# Reshaping a nanobody against a response regulator receiver protein

The surface covered by this nanobody combines hydrophobic side chains on a helix, several acidic residues, and a lysine-bearing stretch near the end of the chain. It belongs to a response regulator receiver protein from Desulfuromonadia, and the sequence shown may be just one domain. Nothing here has been made or tested in a laboratory: structures and outcomes alike are computed.

Target sequence: MMEMSISTPRSEGTTFAIYLPSVGEKSIAQSTYKETMVTGKQKNGYILVMDDEAFIRDLSIEMLGFLGYRVKTCIDGKEAVDLYKAAKVEGNPFSSVIMDLTIPGGMGGKEAAQLILAFDPAARLIVSSGYSADPAMDDYESHGFCAAVVKPYKVEELAKVL

Starting nanobody: QVQLVESGGGSVQAGGSLRLSCVASGDTDSIDYMGWFRQAPGKEREGVAALMTDSDFTYYADSVKGRFTVSLDNAKNTVYLQMNSLKPEDTALYYCAAIRTRGSGGGGRKMKYYWGQGTQVTVSA

Residues are numbered sequentially along each chain, without an antibody numbering scheme. Every change is in the binder, mainly in its binding loops, CDR1 to CDR3. Each variant is built on and compared with the reference, the best design so far, initially the starting nanobody.

## Tyr33 to Thr and Phe57 to Leu

Changing Tyr33 to Thr and Phe57 to Leu leaves the binder's predicted hold looser than the reference's. Tyr33, in CDR1, packs against target Phe55, Leu59 and Pro152 and hydrogen-bonds to the backbone of target Tyr153. Phe57, in CDR2, covers target Leu59, Glu62, Met63 and Val155. The smaller replacements probably fill this surface poorly, though the variant has no reliable pose to inspect.

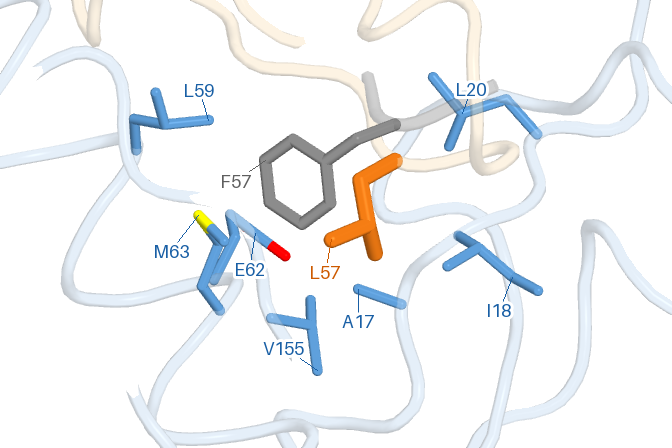
Phe57 to Leu near target Leu59, Glu62, Met63 and Val155, with the old side chain gray, the new one orange and target residues blue. Here and below, any dashes link polar atoms that lie close in one sampled model; the description keeps to bonds found in a majority of the models.

## Tyr33 to Gly and Tyr113 to Pro

The modeled complex suggests that Tyr33 to Gly with Tyr113 to Pro loosens binding. Glycine removes the ring and hydroxyl at position 33, while proline cannot supply the hydrogen bond that Tyr113, in CDR3, makes to target Glu53. Either loss could matter, and the binder's placement becomes uncertain.

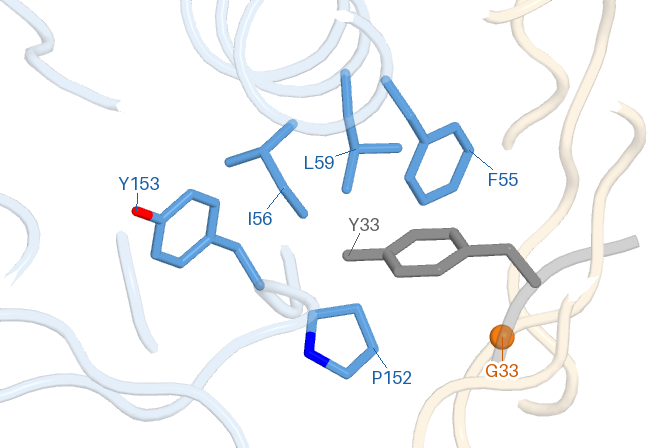
Tyr33 to Gly beside target Phe55, Leu59, Pro152 and Tyr153.

## Ala50 to Arg and Asp56 to Pro

Relative to the reference, Ala50 to Arg with Asp56 to Pro makes the predicted interaction weaker. Both lie in CDR2, where Ala50 rests against target Phe55 and Asp56 has no lasting contact. Arginine may crowd that hydrophobic spot, or proline may distort the loop; no dependable pose emerges to distinguish them.

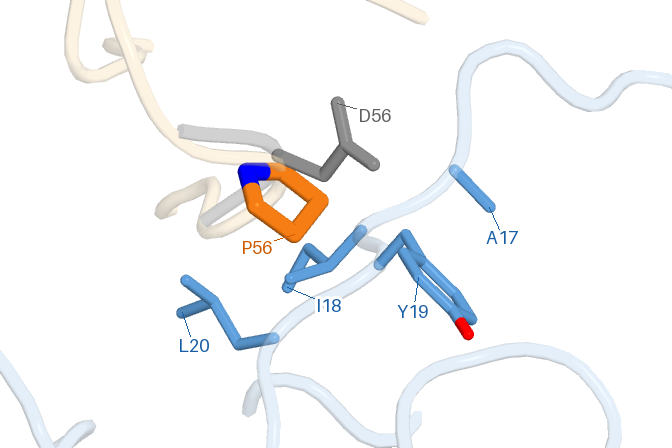
Asp56 to Pro, overlaid on the earlier pose, with target Ala17, Ile18, Tyr19 and Leu20.

## Asp56 to Asn and Tyr59 to Gln

Asp56 to Asn with Tyr59 to Gln leaves the computed grip looser. Asp56 has no steady partner, whereas Tyr59, also in CDR2, packs against target Asp58. Losing that broad ring is a plausible cause, but the new pose is unresolved and neither change is tested alone.

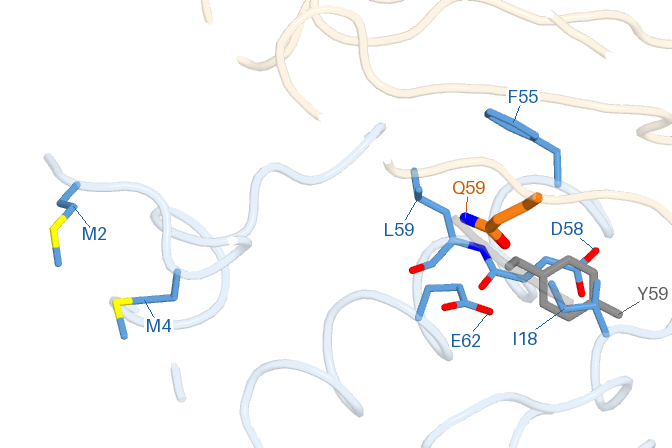
Tyr59 to Gln with target Phe55, Asp58, Leu59 and Glu62.

## Phe57 to Tyr and Ile99 to Leu

Modeling suggests that Phe57 to Tyr with Ile99 to Leu loosens binding. Tyrosine adds a hydroxyl to a ring in largely hydrophobic surroundings, and leucine moves the branch point of a CDR3 side chain that leans on target Phi-facing surface at Phe55. The binder finds no convincing position, which hints that even conservative changes can upset the fit.

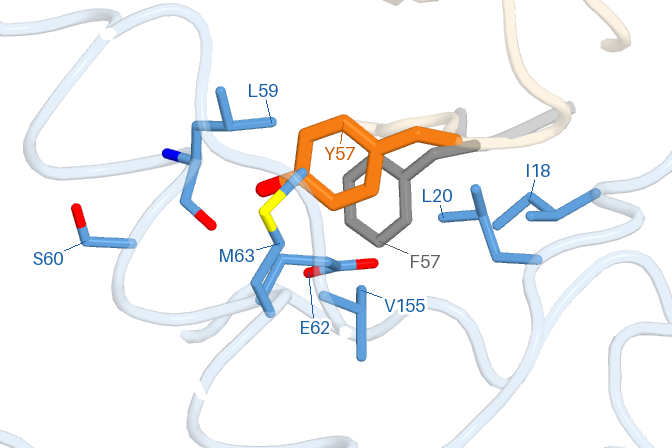
Phe57 to Tyr, overlaid on the earlier pose, with target Leu59, Glu62, Met63 and Val155.

## Ser104 to Ala and Arg109 to His

Ser104 to Ala with Arg109 to His makes the predicted interaction stronger, and this variant becomes the reference. Neither original CDR3 residue touches the target steadily, nor does Ala104, while His109 only grazes target Gly130 and Tyr131. The pose shifts, but such light contacts do not explain the gain.

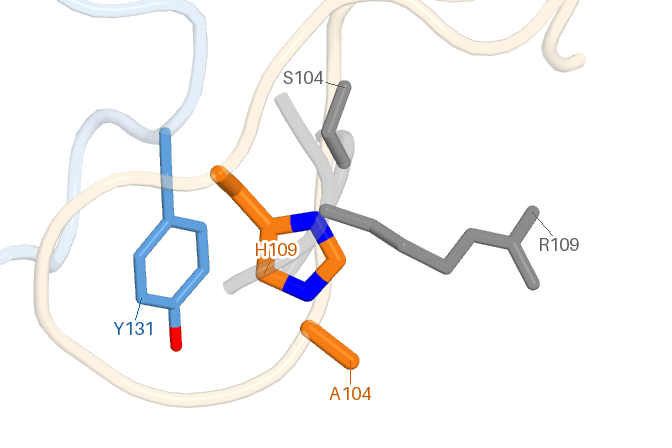
Arg109 to His and Ser104 to Ala, shown with target Tyr131.

## Phe57 to Val and Gly103 to Ile

Phe57 to Val with Gly103 to Ile leaves the predicted hold far looser than the new reference's. Valine offers much less surface to the target patch around Leu59 and Met63. Gly103, in CDR3, makes a backbone hydrogen bond with target Gly130, in a geometry that isoleucine may resist. No trustworthy pose remains.

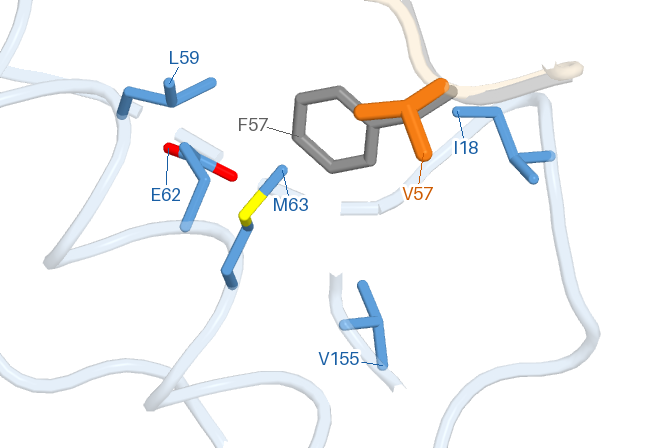
Phe57 to Val, overlaid on the earlier pose, with target Leu59, Glu62, Met63 and Val155.

## Asp56 to Asn and Ile99 to Ser

The model suggests that Asp56 to Asn with Ile99 to Ser greatly loosens binding, leaving the placement in doubt. Small, polar serine is unlikely to replace Ile99's packing on target Phe55. However, Asn56 now appears in two weaker variants, so it may contribute even though Asp56 lacks a steady contact.

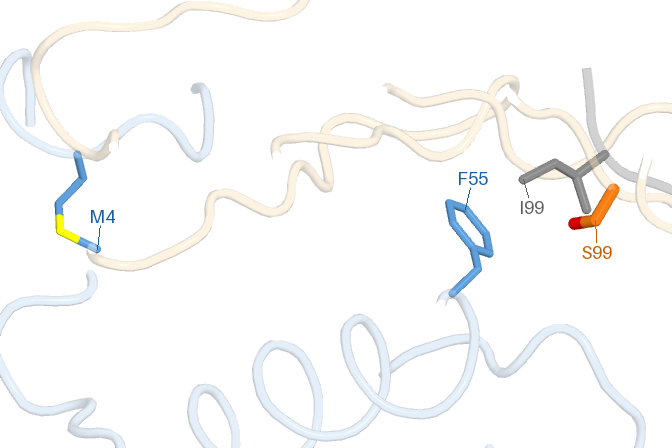
Ile99 to Ser with target Met4 and Phe55.

## Gly105 to Asp and Tyr113 to Val

Gly105 to Asp with Tyr113 to Val makes the computed interaction much weaker. In the current reference, Gly105 brushes target Tyr131 and Tyr113 packs against target Met4. Aspartate adds charge and restricts a flexible part of CDR3, while valine shortens the reach of position 113. Without a settled pose, either explanation is tentative.

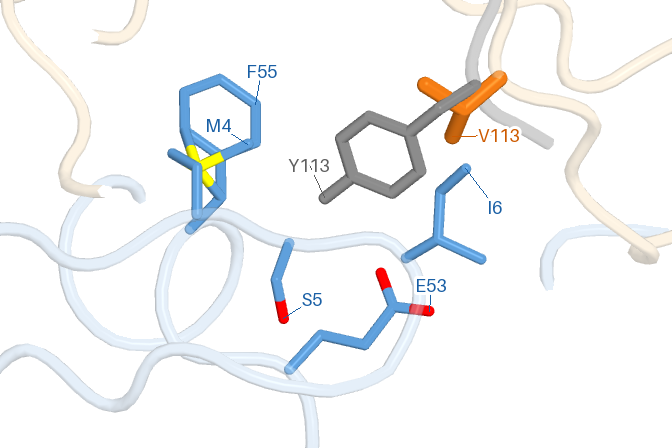
Tyr113 to Val, overlaid on the earlier pose, with target Met4, Glu53 and Phe55.

## Tyr59 to Glu and Lys110 to Glu

Tyr59 to Glu with Lys110 to Glu leaves the predicted grip far looser. Tyr59 now lies against target Phe55, Asp58 and Glu62. Lys110, in CDR3, forms salt bridges with target Asp52 and Asp100 and hydrogen-bonds to the backbone of target Thr102, despite the like charge of target Lys151 nearby. Both glutamates would face acidic residues, so repulsion may explain why no clear pose forms.

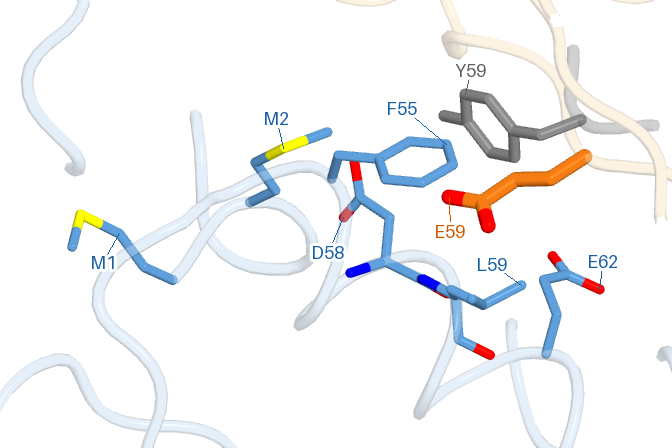
Tyr59 to Glu with target Phe55, Asp58, Leu59 and Glu62.

## Tyr33 to Arg and Gly108 to Ala

The modeled complex suggests that Tyr33 to Arg with Gly108 to Ala loosens binding sharply. Arginine puts a flexible, charged chain where a ring meets target Phe55, Leu59 and Pro152, probably a poor match. Gly108, in CDR3, only skims target Thr102, and the uncertain pose leaves alanine's role open.

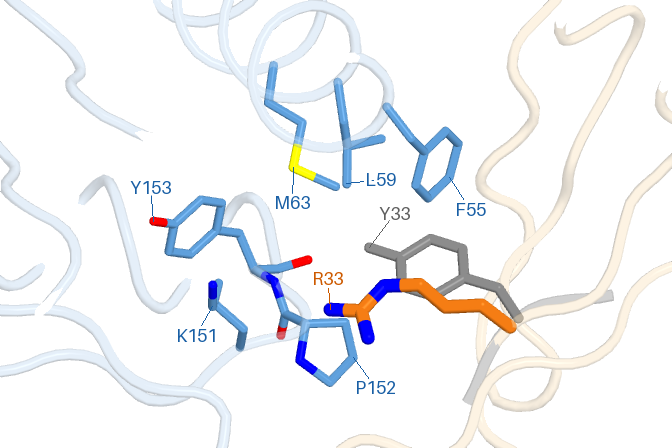
Tyr33 to Arg, overlaid on the earlier pose, with target Phe55, Leu59, Pro152 and Tyr153.

## Gly108 to Pro and Lys110 to Gln

Gly108 to Pro with Lys110 to Gln makes the predicted interaction neither clearly stronger nor weaker, and the reference stays. Gln110 gives up the lysine's salt bridges and has no steady contact. As the pose shifts, Pro108 packs on target Tyr131 and binder Arg102 on target Pro152. New packing may offset the lost charge pairing, so Lys110 appears replaceable in this setting.

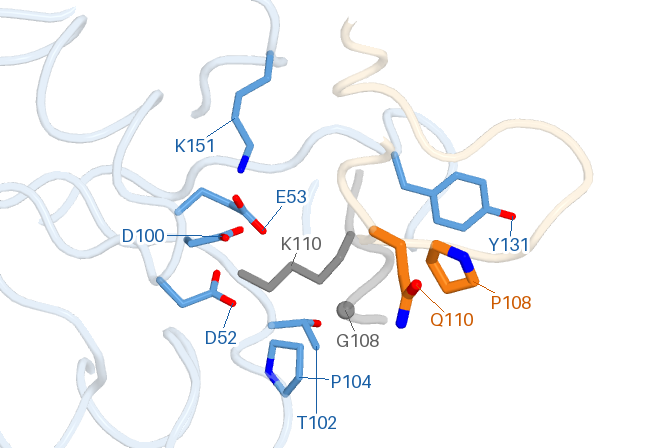
Lys110 to Gln and Gly108 to Pro with target Asp52, Asp100, Thr102 and Tyr131.

## Tyr33 to Asp and His109 to Val

Tyr33 to Asp with His109 to Val leaves the computed hold much looser, with no credible pose. Aspartate is short and charged, probably ill-suited to Tyr33's hydrophobic site, while valine replaces a histidine that only lightly meets target Gly130 and Tyr131. Every variant lacking Tyr33 fares worse, although each carries a second change.

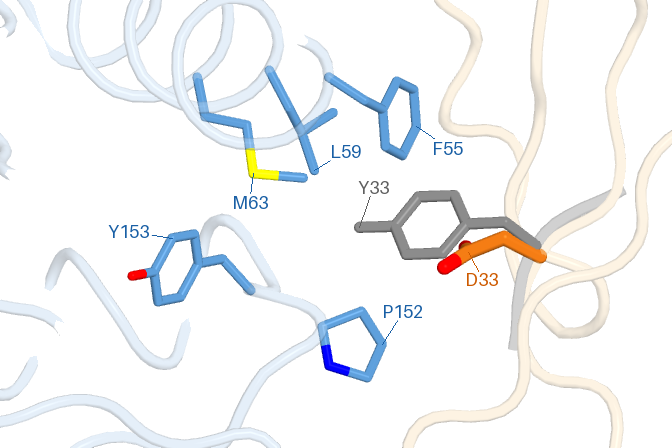
Tyr33 to Asp, overlaid on the earlier pose, with target Phe55, Leu59, Pro152 and Tyr153.

## Arg102 to Thr and Gly108 to Ala

Modeling suggests that Arg102 to Thr with Gly108 to Ala greatly loosens binding, and the pose becomes indeterminate. The original CDR3 residues make only glancing contacts, with target Gly130 and Thr102 respectively, which cannot explain so large a loss. Loop shape may be involved, but the earlier tolerance of Pro108 argues against a strict need for glycine.

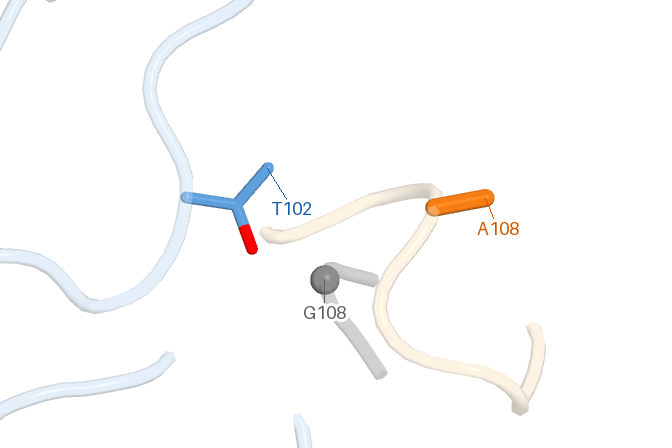
Gly108 to Ala with target Thr102.

## Met34 to Leu and Gly106 to Ser

Met34 to Leu with Gly106 to Ser makes the predicted interaction stronger, giving a new reference. Position 34, in CDR1, has no steady contact before or after, and Ser106, in CDR3, loses glycine's faint touch on target Tyr131. In the shifted pose, binder Arg102 packs on target Pro152, while binder Tyr33 loses its hydrogen bond to target Tyr153. The benefit may be indirect, as the contacts offer no clear cause.

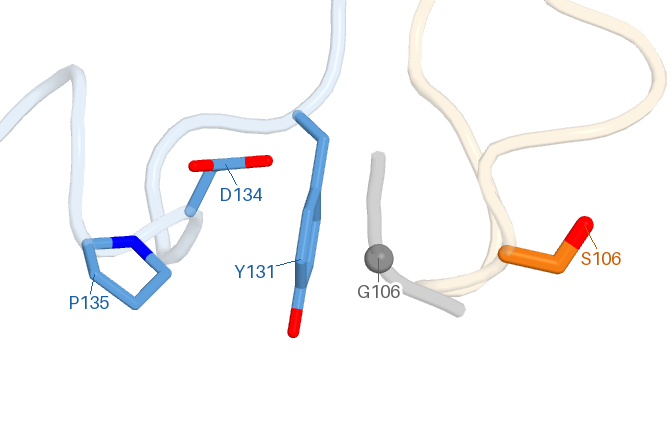
Gly106 to Ser with target Tyr131, Asp134 and Pro135.

## Met52 to Glu and Met111 to Pro

Met52 to Glu with Met111 to Pro leaves the predicted hold far tighter, and both changes carry forward. In CDR2, Met52 packs on target Pro152 and Tyr153; Glu52 instead lies against target Lys154, whose charge may suit it, and hydrogen-bonds to the backbone of target Val155. In CDR3, Met111 contacts target Glu53 and Ile56, whereas compact, rigid Pro111 meets target Gly130, Lys151 and Pro152.

The binder also shifts. Its Asp32 trades packing on target Pro152 for a salt bridge with target Lys154, its Tyr33 regains the bond to target Tyr153, and its Phe57 reaches target Phe66. Binder Tyr33 and Ala50 leave target Phe55. The gain probably reflects this whole rearrangement and cannot be assigned to either change.

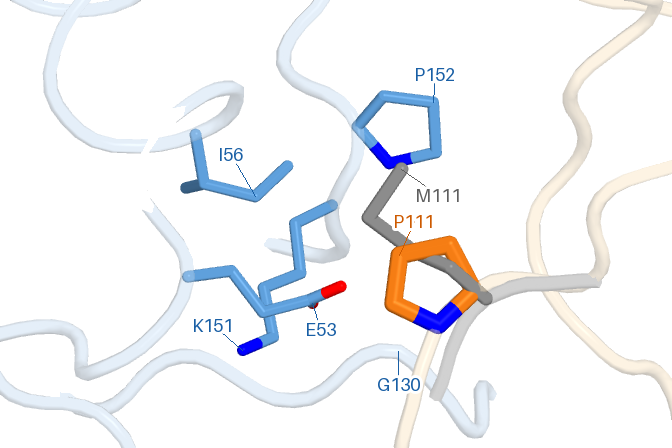
Met111 to Pro, with the old binder overlaid on the new pose, beside target Glu53, Ile56, Gly130, Lys151 and Pro152.

## Tyr59 to Val and Thr101 to Ile

The modeled complex suggests that Tyr59 to Val with Thr101 to Ile loosens binding greatly. Val59 keeps the tyrosine's contacts with target Phe55 and Leu59 but loses Asp58 and Glu62. Thr101, in CDR3, packs on target Ser132 and Val150 and hydrogen-bonds to the backbone of target Lys151. Ile101 lacks that bond and packs on target Ile56, Lys151 and Pro152.

The pose moves, returning binder Asp32 to target Pro152 and binder Tyr33 and Ala50 to target Phe55. Asp32 loses its salt bridge, and Tyr33 loses its contacts with target Pro152 and Tyr153. The added hydrophobic packing apparently cannot compensate, and the reference stays.

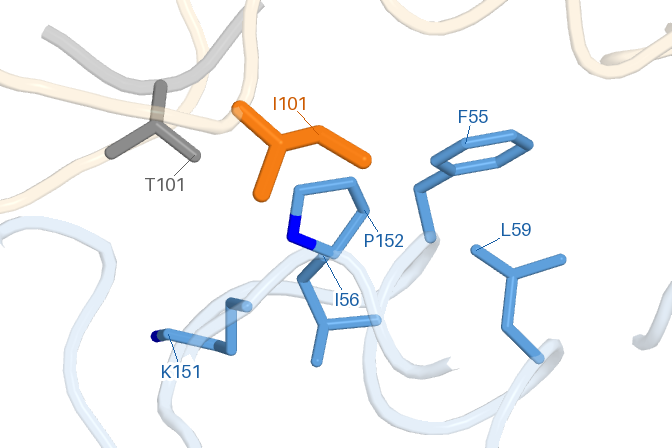
Thr101 to Ile, with the old binder overlaid on the new pose, beside target Ile56, Lys151 and Pro152.

## What the target asks of a binder

The best design carries Leu34, Glu52, Ala104, Ser106, His109 and Pro111. Its modeled interface is confident, and it is predicted to bind far better than the starting nanobody.

Final nanobody: QVQLVESGGGSVQAGGSLRLSCVASGDTDSIDYLGWFRQAPGKEREGVAALETDSDFTYYADSVKGRFTVSLDNAKNTVYLQMNSLKPEDTALYYCAAIRTRGAGSGGHKPKYYWGQGTQVTVSA

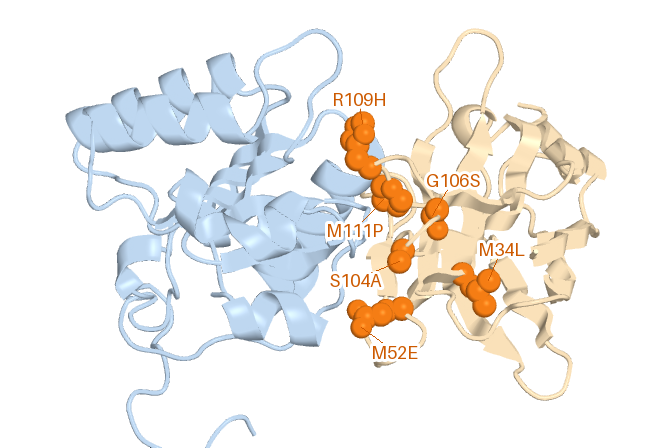
The final complex, with the target pale blue, the binder pale orange and side chains that differ from the start as orange spheres.

The predictions favor aromatic binder residues over the target's helical patch: Tyr33 on Leu59 and Pro152, Phe57 reaching Met63, Phe66 and Val155, and Tyr59 spanning Phe55 to Glu62. Hydrophobic Ile99 and framework Phe37 of the binder also cover target Phe55.

Around this core, they favor acidic binder residues at 32, 52 and 54 facing target Lys154, and side chains that hydrogen-bond to the target's backbone, as Tyr33, Glu52 and Thr101 do. In CDR3, compact Pro111 fits against target Pro152, while the backbones of Arg102 and His109 pair with target Gly130. Binder Lys110 and Tyr113 meet target Asp52 and Glu53, though the lysine seems negotiable.

The predictions disfavor shrinking or charging the aromatic positions, placing acids opposite the target's acids, and trading backbone hydrogen bonds for hydrophobic bulk. Because the changes all come in pairs, these preferences remain inferences about individual positions.